# Side-chain swaps in a minibinder against Eikenella internalin

This site on internalin from Eikenella poses a mixed chemical problem. Aromatic and aliphatic side chains lie across its strands, while the neighbouring loops carry a histidine, a run of acidic residues and, elsewhere, arginine. A binder has to cover the nonpolar surface without leaving the polar groups buried and unpaired.

Target sequence: MVDFANLAAYPELPYLQIEHDLESPEFINTDALYRFEQLETLVIGQPIDIDLSQLPALKDLRMAYNKKIRNIGQCTRLERLYLWSYKGKDLTEFQNLTRLKDLLLVRPSVCTLNGIENLTALETIDISYARSLNDVSALHRLQEKYQVKNIALPEKFHDEEFWQQ

Starting binder, 71 residues: MDEIEELALEYLGSDRKTRKEILLKIAALQGIKPKSKEEEKKIRKEMREYVKEQLKKLPGGKEFFKDMFNR

Backbone model:
């Protein structure tokens, strides 16, 4: 049993990692996490039932997608998102993450990058194994406003103008 | 991405029961089959480490699986 209320002894906690290798955890009192005003980094190694929009200081999120982990797009302080197996068809859920600097997607289901057009804080976008991705025009539209410094896309897009440094 | 890598990604986002099933599938793909519940538990423990090593090779994987920051 993992009881998040036990973390009350550490009110200044800046970093929490939920391990992937706990075989039979039961997570209780997850809402206790909403009180940690200094919690900036959360690594979610297995699904927990949480509303991420209630985390007051979250800047760095690393997770695999699961429907129980809700409201990523409402975490407007996010500067870094490492997201594996995202199931959305585009990135419009993330359109309000205006502080996002680093976006890493592995095995996303997206067909387009729509939603990133105005994310002018982006420094790095890294998208791997995106089998359904066929339209990167949103990244071109962002580049008209702001030059993303580090771009990694599936090989089929390597002829795009982004690679002309 | 090969079948083991696909299962490893599915494992990471899956609930408790599904994670156990995936670990045994990964073992079976390597020719490893348990003969008892004790052996099954040992194999799943080994496969959790194997899954971690497979995922660490992917972009962002080392950042995902660094040692627990103890607090």

All structures and binding outcomes here came from computational prediction, not measurement. Every swap was made in the binder, and each design was compared with its parent, the best design up to that point.

## Arg19Glu/Phe65Leu/Met68Phe

Arg19Glu/Phe65Leu/Met68Phe ranked far lower than the starting design. In the parent, binder Arg19 hydrogen-bonded to the backbone of target His20, Phe65 rested against the same histidine, and Met68 grazed target Gln17. The variant could not be placed reliably, so its contacts were unknown. Disturbing two partners of His20 may have been the cost.

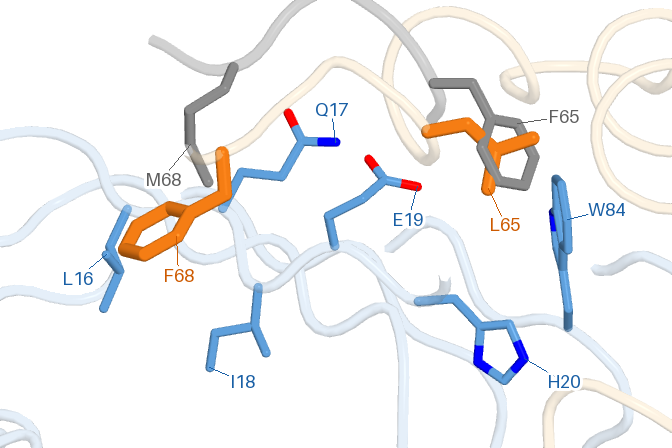
Met68Phe and Phe65Leu near target Gln17, His20 and Trp84, with old side chains gray, new ones orange and target residues blue. Only one of the repeated predictions is pictured each time, with dashes for its possible hydrogen bonds; the description keeps to bonds found in a majority of the models.

## Leu12Val/Arg48Asn/Asp67Lys

Leu12Val/Arg48Asn/Asp67Lys was predicted to bind much worse, and no dependable complex emerged. Binder Leu12 had covered target Gly45, Ala64 and Trp84, Arg48 had formed a salt bridge with target Glu23, and Asp67 was peripheral. Valine has less reach than leucine and asparagine lacks arginine's charge, so either could have contributed.

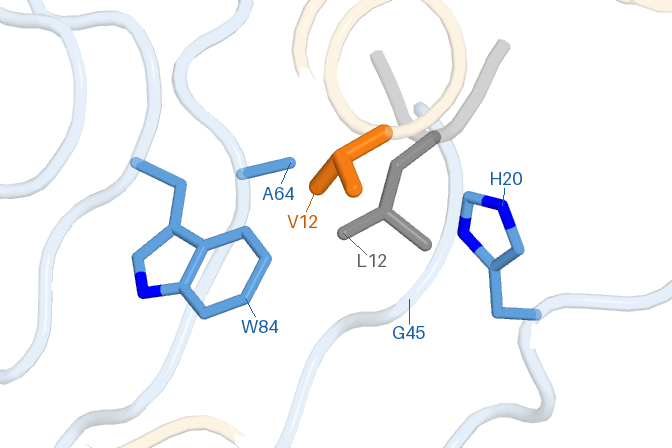
Leu12Val beside target His20, Gly45, Ala64 and Trp84.

## Met1Arg/Glu6Ser/Phe65Leu

Met1Arg/Glu6Ser/Phe65Leu was a far poorer predicted binder, with no settled position on the target. Binder Met1 had lain against target Arg107 and Tyr129, and Glu6 had paired with target Arg107 and Arg131. The design added positive charge near those arginines and again removed the Phe65 ring; the effects could not be separated.

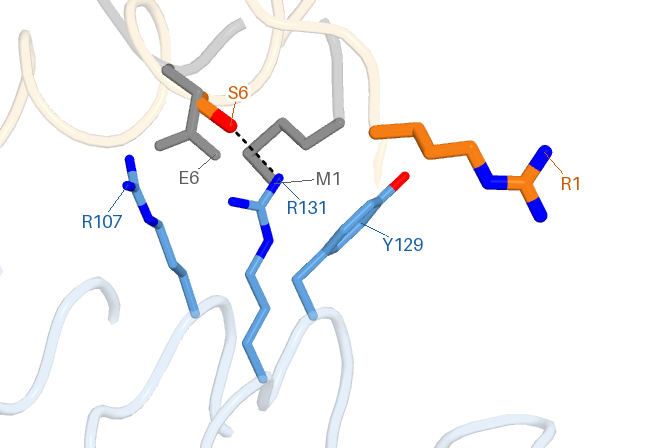
Glu6Ser and Met1Arg near target Arg107, Tyr129 and Arg131.

## Lys52Glu

Lys52Glu ranked higher and became the parent. In the binder's third helix, lysine had simply leaned on target His20, whereas glutamate hydrogen-bonded to it. Binder Tyr11 also gained a hydrogen bond to that side chain, while the backbone of binder Arg48 lost its bond to the histidine. A carboxylate can accept a hydrogen bond from an imidazole NH, which probably made it the better partner.

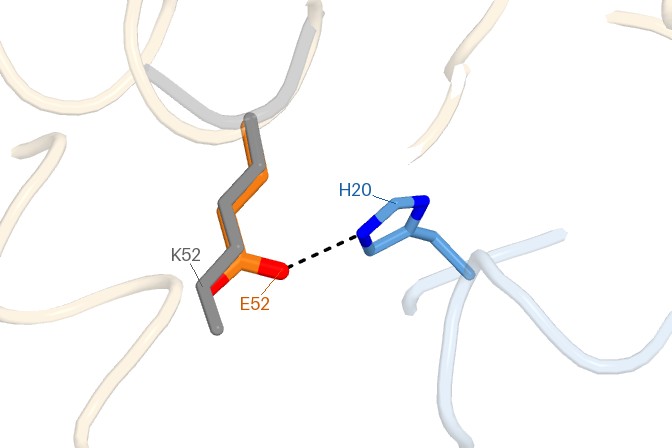
Lys52Glu beside target His20.

## Gly61Phe/Glu63Trp/Phe64Trp

Gly61Phe/Glu63Trp/Phe64Trp was expected to be a much weaker binder and gave no trustworthy pose. In the parent's fourth helix, Gly61 skimmed target Trp84, Glu63 met target Arg62 and Tyr82, and Phe64 nestled among target Val43, Ile44, Arg62, Met63 and Trp84. Three enlargements may have overcrowded this closely fitted stretch.

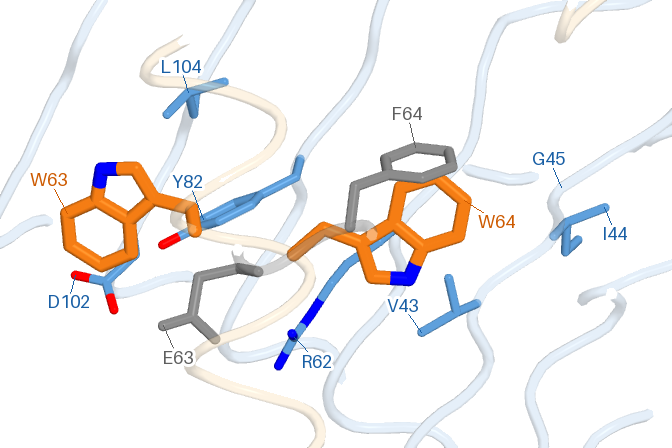
Phe64Trp and Glu63Trp, overlaid on the parent's pose, near target Val43, Ile44, Arg62 and Tyr82.

## Glu6Arg/Phe65Tyr

Glu6Arg/Phe65Tyr ranked far below the parent, and its placement was uncertain. Arginine replaced a salt-bridge partner of target Arg107 and Arg131 with a like charge. Tyrosine added a hydroxyl to a ring that had touched target His20 and Trp84. Repulsion and an ill-accommodated polar group were both plausible causes.

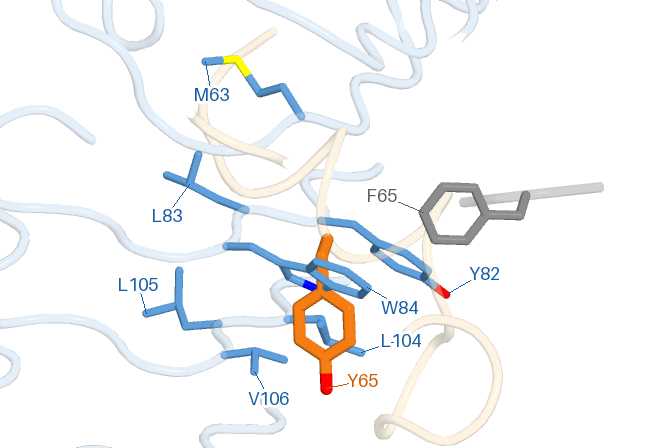
Phe65Tyr, overlaid on the parent's pose, near target Tyr82, Trp84 and Leu104.

## Leu12Pro/Gly13Ala/Glu52Lys

Leu12Pro/Gly13Ala/Glu52Lys was predicted to bind far worse. Binder Pro12 touched target His20 and Ala64 but gave up leucine's contact with target Trp84, while Ala13 kept the backbone hydrogen bond to target Asn66. The restored Lys52 hardly reached His20, and binder Tyr11 lost its hydrogen bonds there too. Proline, lacking a backbone NH, may also have distorted the end of the first helix.

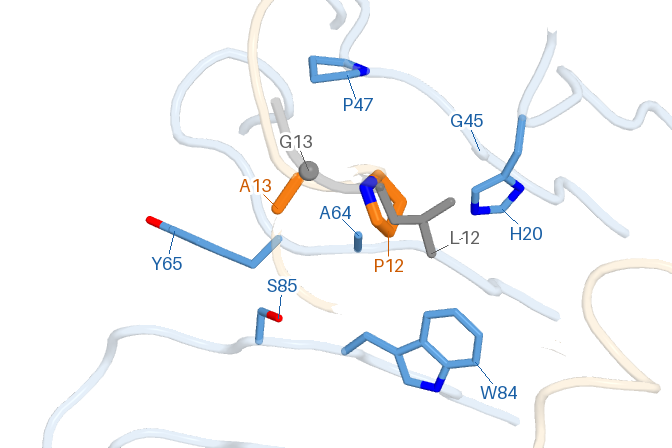
Leu12Pro and Gly13Ala near target His20, Gly45, Ala64 and Trp84.

## Tyr11Trp/Pro59Phe/Phe65Val

Tyr11Trp/Pro59Phe/Phe65Val was a much poorer predicted binder, without a credible docked structure. Binder Tyr11 had hydrogen-bonded to both the backbone and side chain of target His20, an arrangement tryptophan seems unlikely to copy. The design also enlarged Pro59, which hovered near target Trp84 and Val106, and shrank Phe65, leaving the cause open.

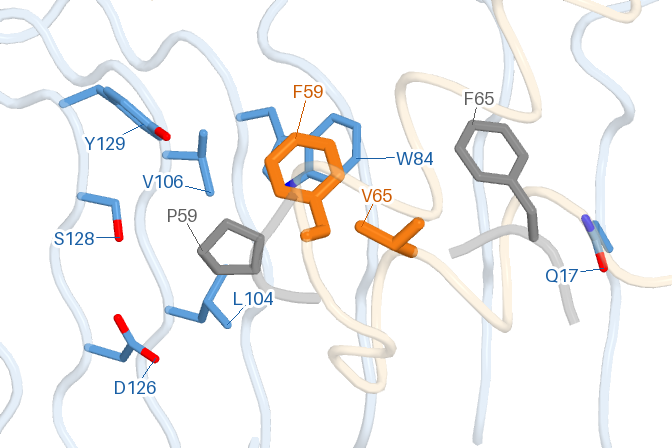
Pro59Phe and Phe65Val, overlaid on the parent's pose, near target Gln17, Trp84, Val106 and Tyr129.

## Tyr11His/Leu58Glu

With Tyr11His/Leu58Glu, the design ranked far lower and had no reliable pose. Histidine may have been too short to reproduce tyrosine's hydrogen bonds to target His20. Glutamate, however, also put a charge in a binder loop where leucine had brushed target Val106 and Tyr129.

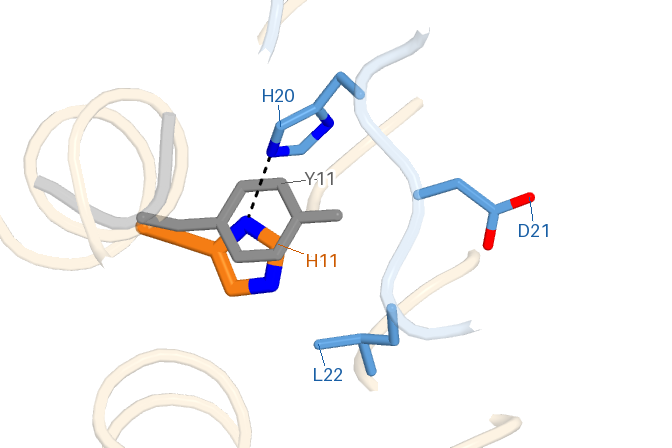
Tyr11His near target His20, Asp21 and Leu22.

## Phe69Tyr

Phe69Tyr ranked about level with the parent and was not kept. Neither ring made lasting contact with the target. Elsewhere, the backbone of binder Pro59 gained a hydrogen bond to target Trp84 while binder Phe65 lost contact with it, among other shifts that had little net effect.

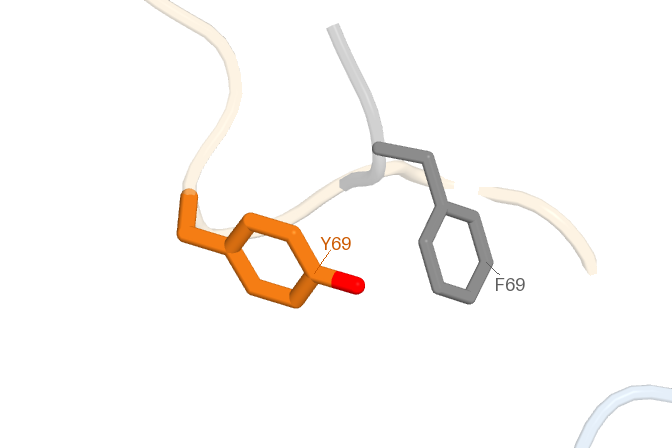
Phe69Tyr, with the parent overlaid on the new pose and no target residue close enough to draw.

## Gly60Leu/Phe65Asn

Gly60Leu/Phe65Asn was expected to be a far weaker binder, and the complex remained poorly defined. Binder Gly60 had sat just off target Tyr82, Trp84 and Leu104, where leucine may not have fitted. Asparagine also replaced the Phe65 ring with a small amide, less suited to covering target His20 and Trp84.

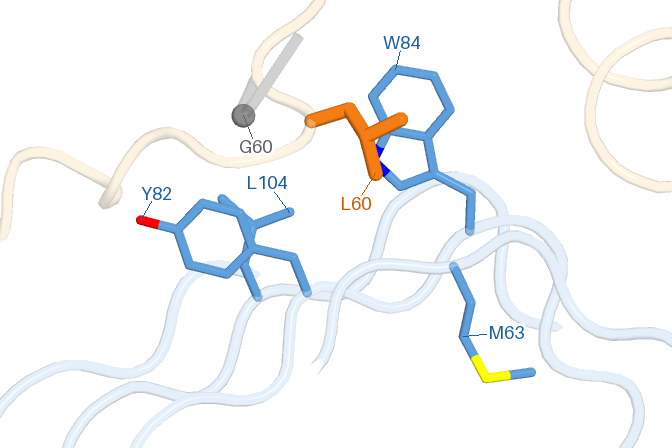
Gly60Leu, overlaid on the parent's pose, near target Tyr82, Trp84 and Leu104.

## Glu6Gln/Arg19Lys/Phe65Leu

Glu6Gln/Arg19Lys/Phe65Leu was predicted to bind much worse, although each swap was conservative. Binder Gln6 lost the salt bridges to target Arg107 and Arg131. Lys19 kept a hydrogen bond to the backbone of target Gly45 but not to that of His20, perhaps because lysine lacks arginine's broad array of donors. Leu65 only brushed target Gln17 and His20 and no longer covered Trp84.

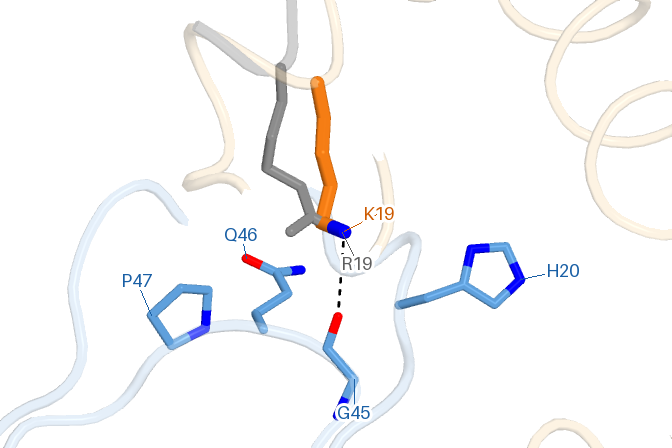
Arg19Lys near target His20, Gly45, Gln46 and Pro47.

## Glu6Val/Leu12Ile/Arg71Leu

Glu6Val/Leu12Ile/Arg71Leu was a better predicted binder, and all three swaps were carried forward. Binder Val6 traded the salt bridges for nonpolar contact with target Arg107, showing that those bridges were dispensable in this combination. Ile12 touched target His20, Gly45 and Trp84, where leucine had touched Ala64 and Trp84. Neither residue at position 71 held a steady contact. A better fit of branched isoleucine was plausible, but no swap was tested alone.

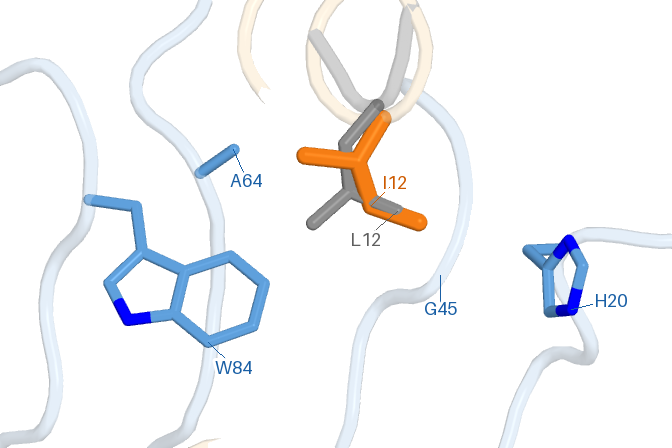
Leu12Ile among target His20, Gly45, Ala64 and Trp84.

## Leu58Asn

Leu58Asn ranked far lower and could not be docked with confidence. Binder Leu58 had only grazed target Val106 and Tyr129, too little to explain the drop. Since glutamate here had also accompanied a large loss, leucine may have supported the binder's own loop in a way polar residues could not.

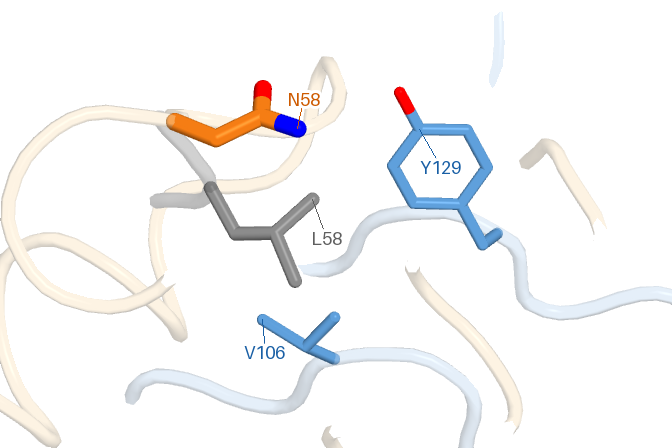
Leu58Asn, overlaid on the parent's pose, near target Val106 and Tyr129.

## Arg16Trp/Phe69Asn

Arg16Trp/Phe69Asn was expected to be a stronger binder and became the parent. Binder Trp16 kept arginine's contacts with target Ser24 and Pro25 and extended them to Glu23, while Asn69 reached target Tyr15, where phenylalanine had held no contact. Binder Lys45 and Arg48 gained salt bridges to target Asp21. The broad indole may have suited this proline-containing loop, though the gain belonged to the pair.

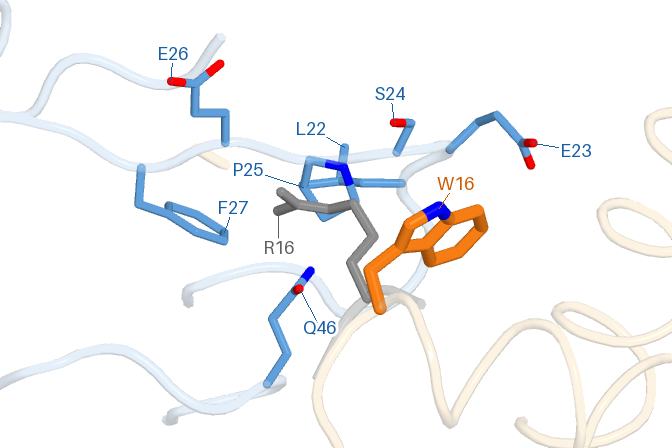
Arg16Trp along target Leu22, Glu23, Ser24 and Pro25.

## Val6Tyr/Phe64Tyr

Val6Tyr/Phe64Tyr was a far poorer predicted binder. Binder Tyr6 lay against target Arg107 and now Arg131 as well. Tyr64 hydrogen-bonded to the backbone of target Met63 but lost phenylalanine's contacts with target Val43, Ile44 and Gly45, and binder Tyr11 came away from target His20 altogether. Accommodating the hydroxyl at position 64 may have shifted the binder, at a cost that new contacts did not repay.

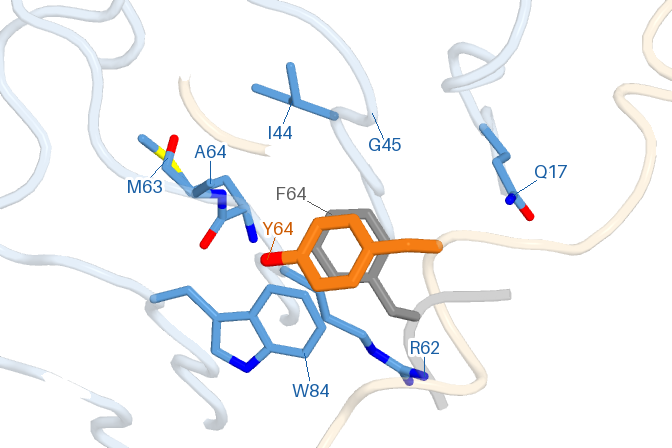
Phe64Tyr among target Ile44, Gly45, Arg62, Met63 and Trp84.

## Tyr11Lys/Arg19Trp/Leu71Lys

Tyr11Lys/Arg19Trp/Leu71Lys ranked far lower, with no convincing complex. It replaced binder Tyr11 and Arg19, both hydrogen-bonded to target His20. It also put a charge at position 71, where in this parent leucine had settled against target Val2, Phe4, Leu7 and Leu16. Any of these could have mattered.

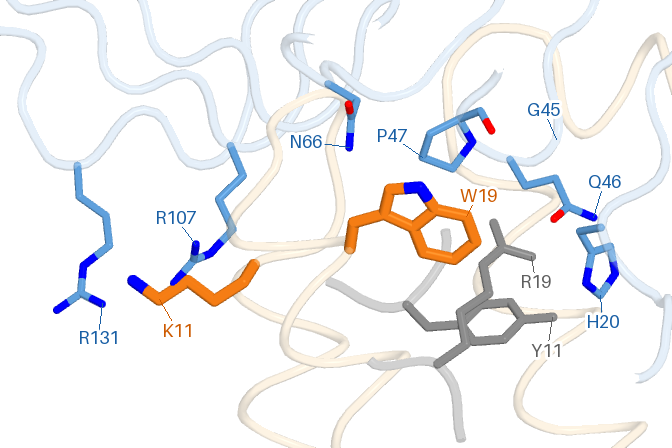
Arg19Trp and Tyr11Lys, overlaid on the parent's pose, near target His20, Gly45 and Gln46.

## Ser14Ala

Ser14Ala was predicted to bind about as well as the parent, which was retained. Both side chains made only glancing contact with target Pro47, suggesting that the hydroxyl in this binder loop contributed little.

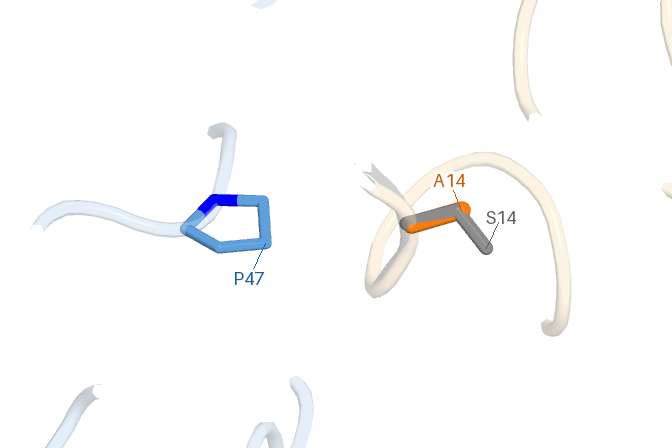
Ser14Ala beside target Pro47.

## Ile12Pro/Trp16Arg/Met68Phe

Ile12Pro/Trp16Arg/Met68Phe was expected to be a much weaker binder. Binder Pro12 touched target Ala64 and Trp84 but left His20 and Gly45, and Arg16 merely skimmed the target loop that tryptophan had covered. Phe68 reached target Tyr15. Binder Tyr11 lost its hydrogen bond to the His20 side chain, and binder Arg19 its bonds to the His20 and Gly45 backbone. Both proline designs thus loosened the hold on His20, though each carried other swaps.

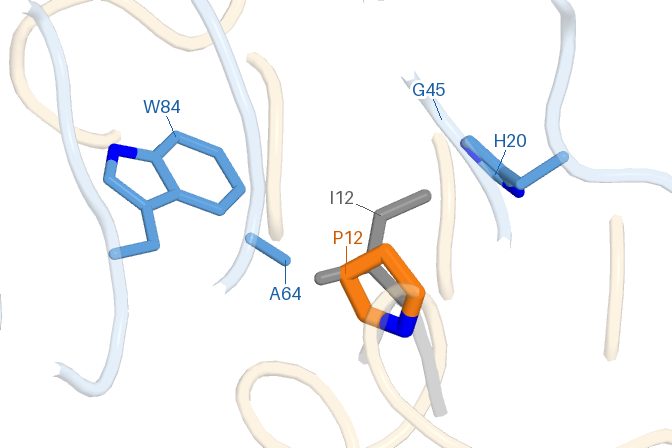
Ile12Pro near target His20, Gly45, Ala64 and Trp84.

## Glu6Val/Leu12Ile/Arg16Trp/Lys52Glu/Phe69Asn/Arg71Leu

The best design combined these six swaps. It ranked far higher than the start, and its interface was predicted with confidence.

Final binder: MDEIEVLALEYIGSDWKTRKEILLKIAALQGIKPKSKEEEKKIRKEMREYVEEQLKKLPGGKEFFKDMNNL

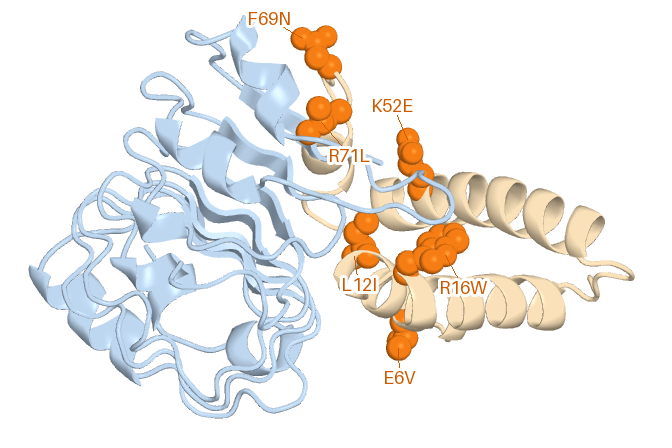
The final complex, with the target pale blue, the binder pale orange and side chains that differ from the start as orange spheres.

## What the target asks of a binder

The predictions favored surrounding target His20 with hydrogen-bonding partners: binder Tyr11, Arg19 and Glu52, the last being the only gain traced to a single swap. Beside them, binder Ile12, Phe64 and Phe65 gave nonpolar cover to target Trp84 and its surroundings. Every design that replaced Tyr11, Arg19, Phe64 or Phe65 ranked far lower, although always with other swaps present.

Along the target's acidic loop, the favored design placed binder Arg44, Lys45 and Arg48 against target Asp21 and Glu23, and Trp16 over target Ser24 and Pro25. Binder Leu71 covered the hydrophobic patch near the target's N-terminus, and Val6 sufficed beside target Arg107.

The predictions argued most directly against replacing binder Leu58 with a polar residue, despite its slight target contact. With less certainty, they disfavored proline at binder position 12, extra bulk at 59 to 61, and a hydroxyl on either ring at 64 or 65.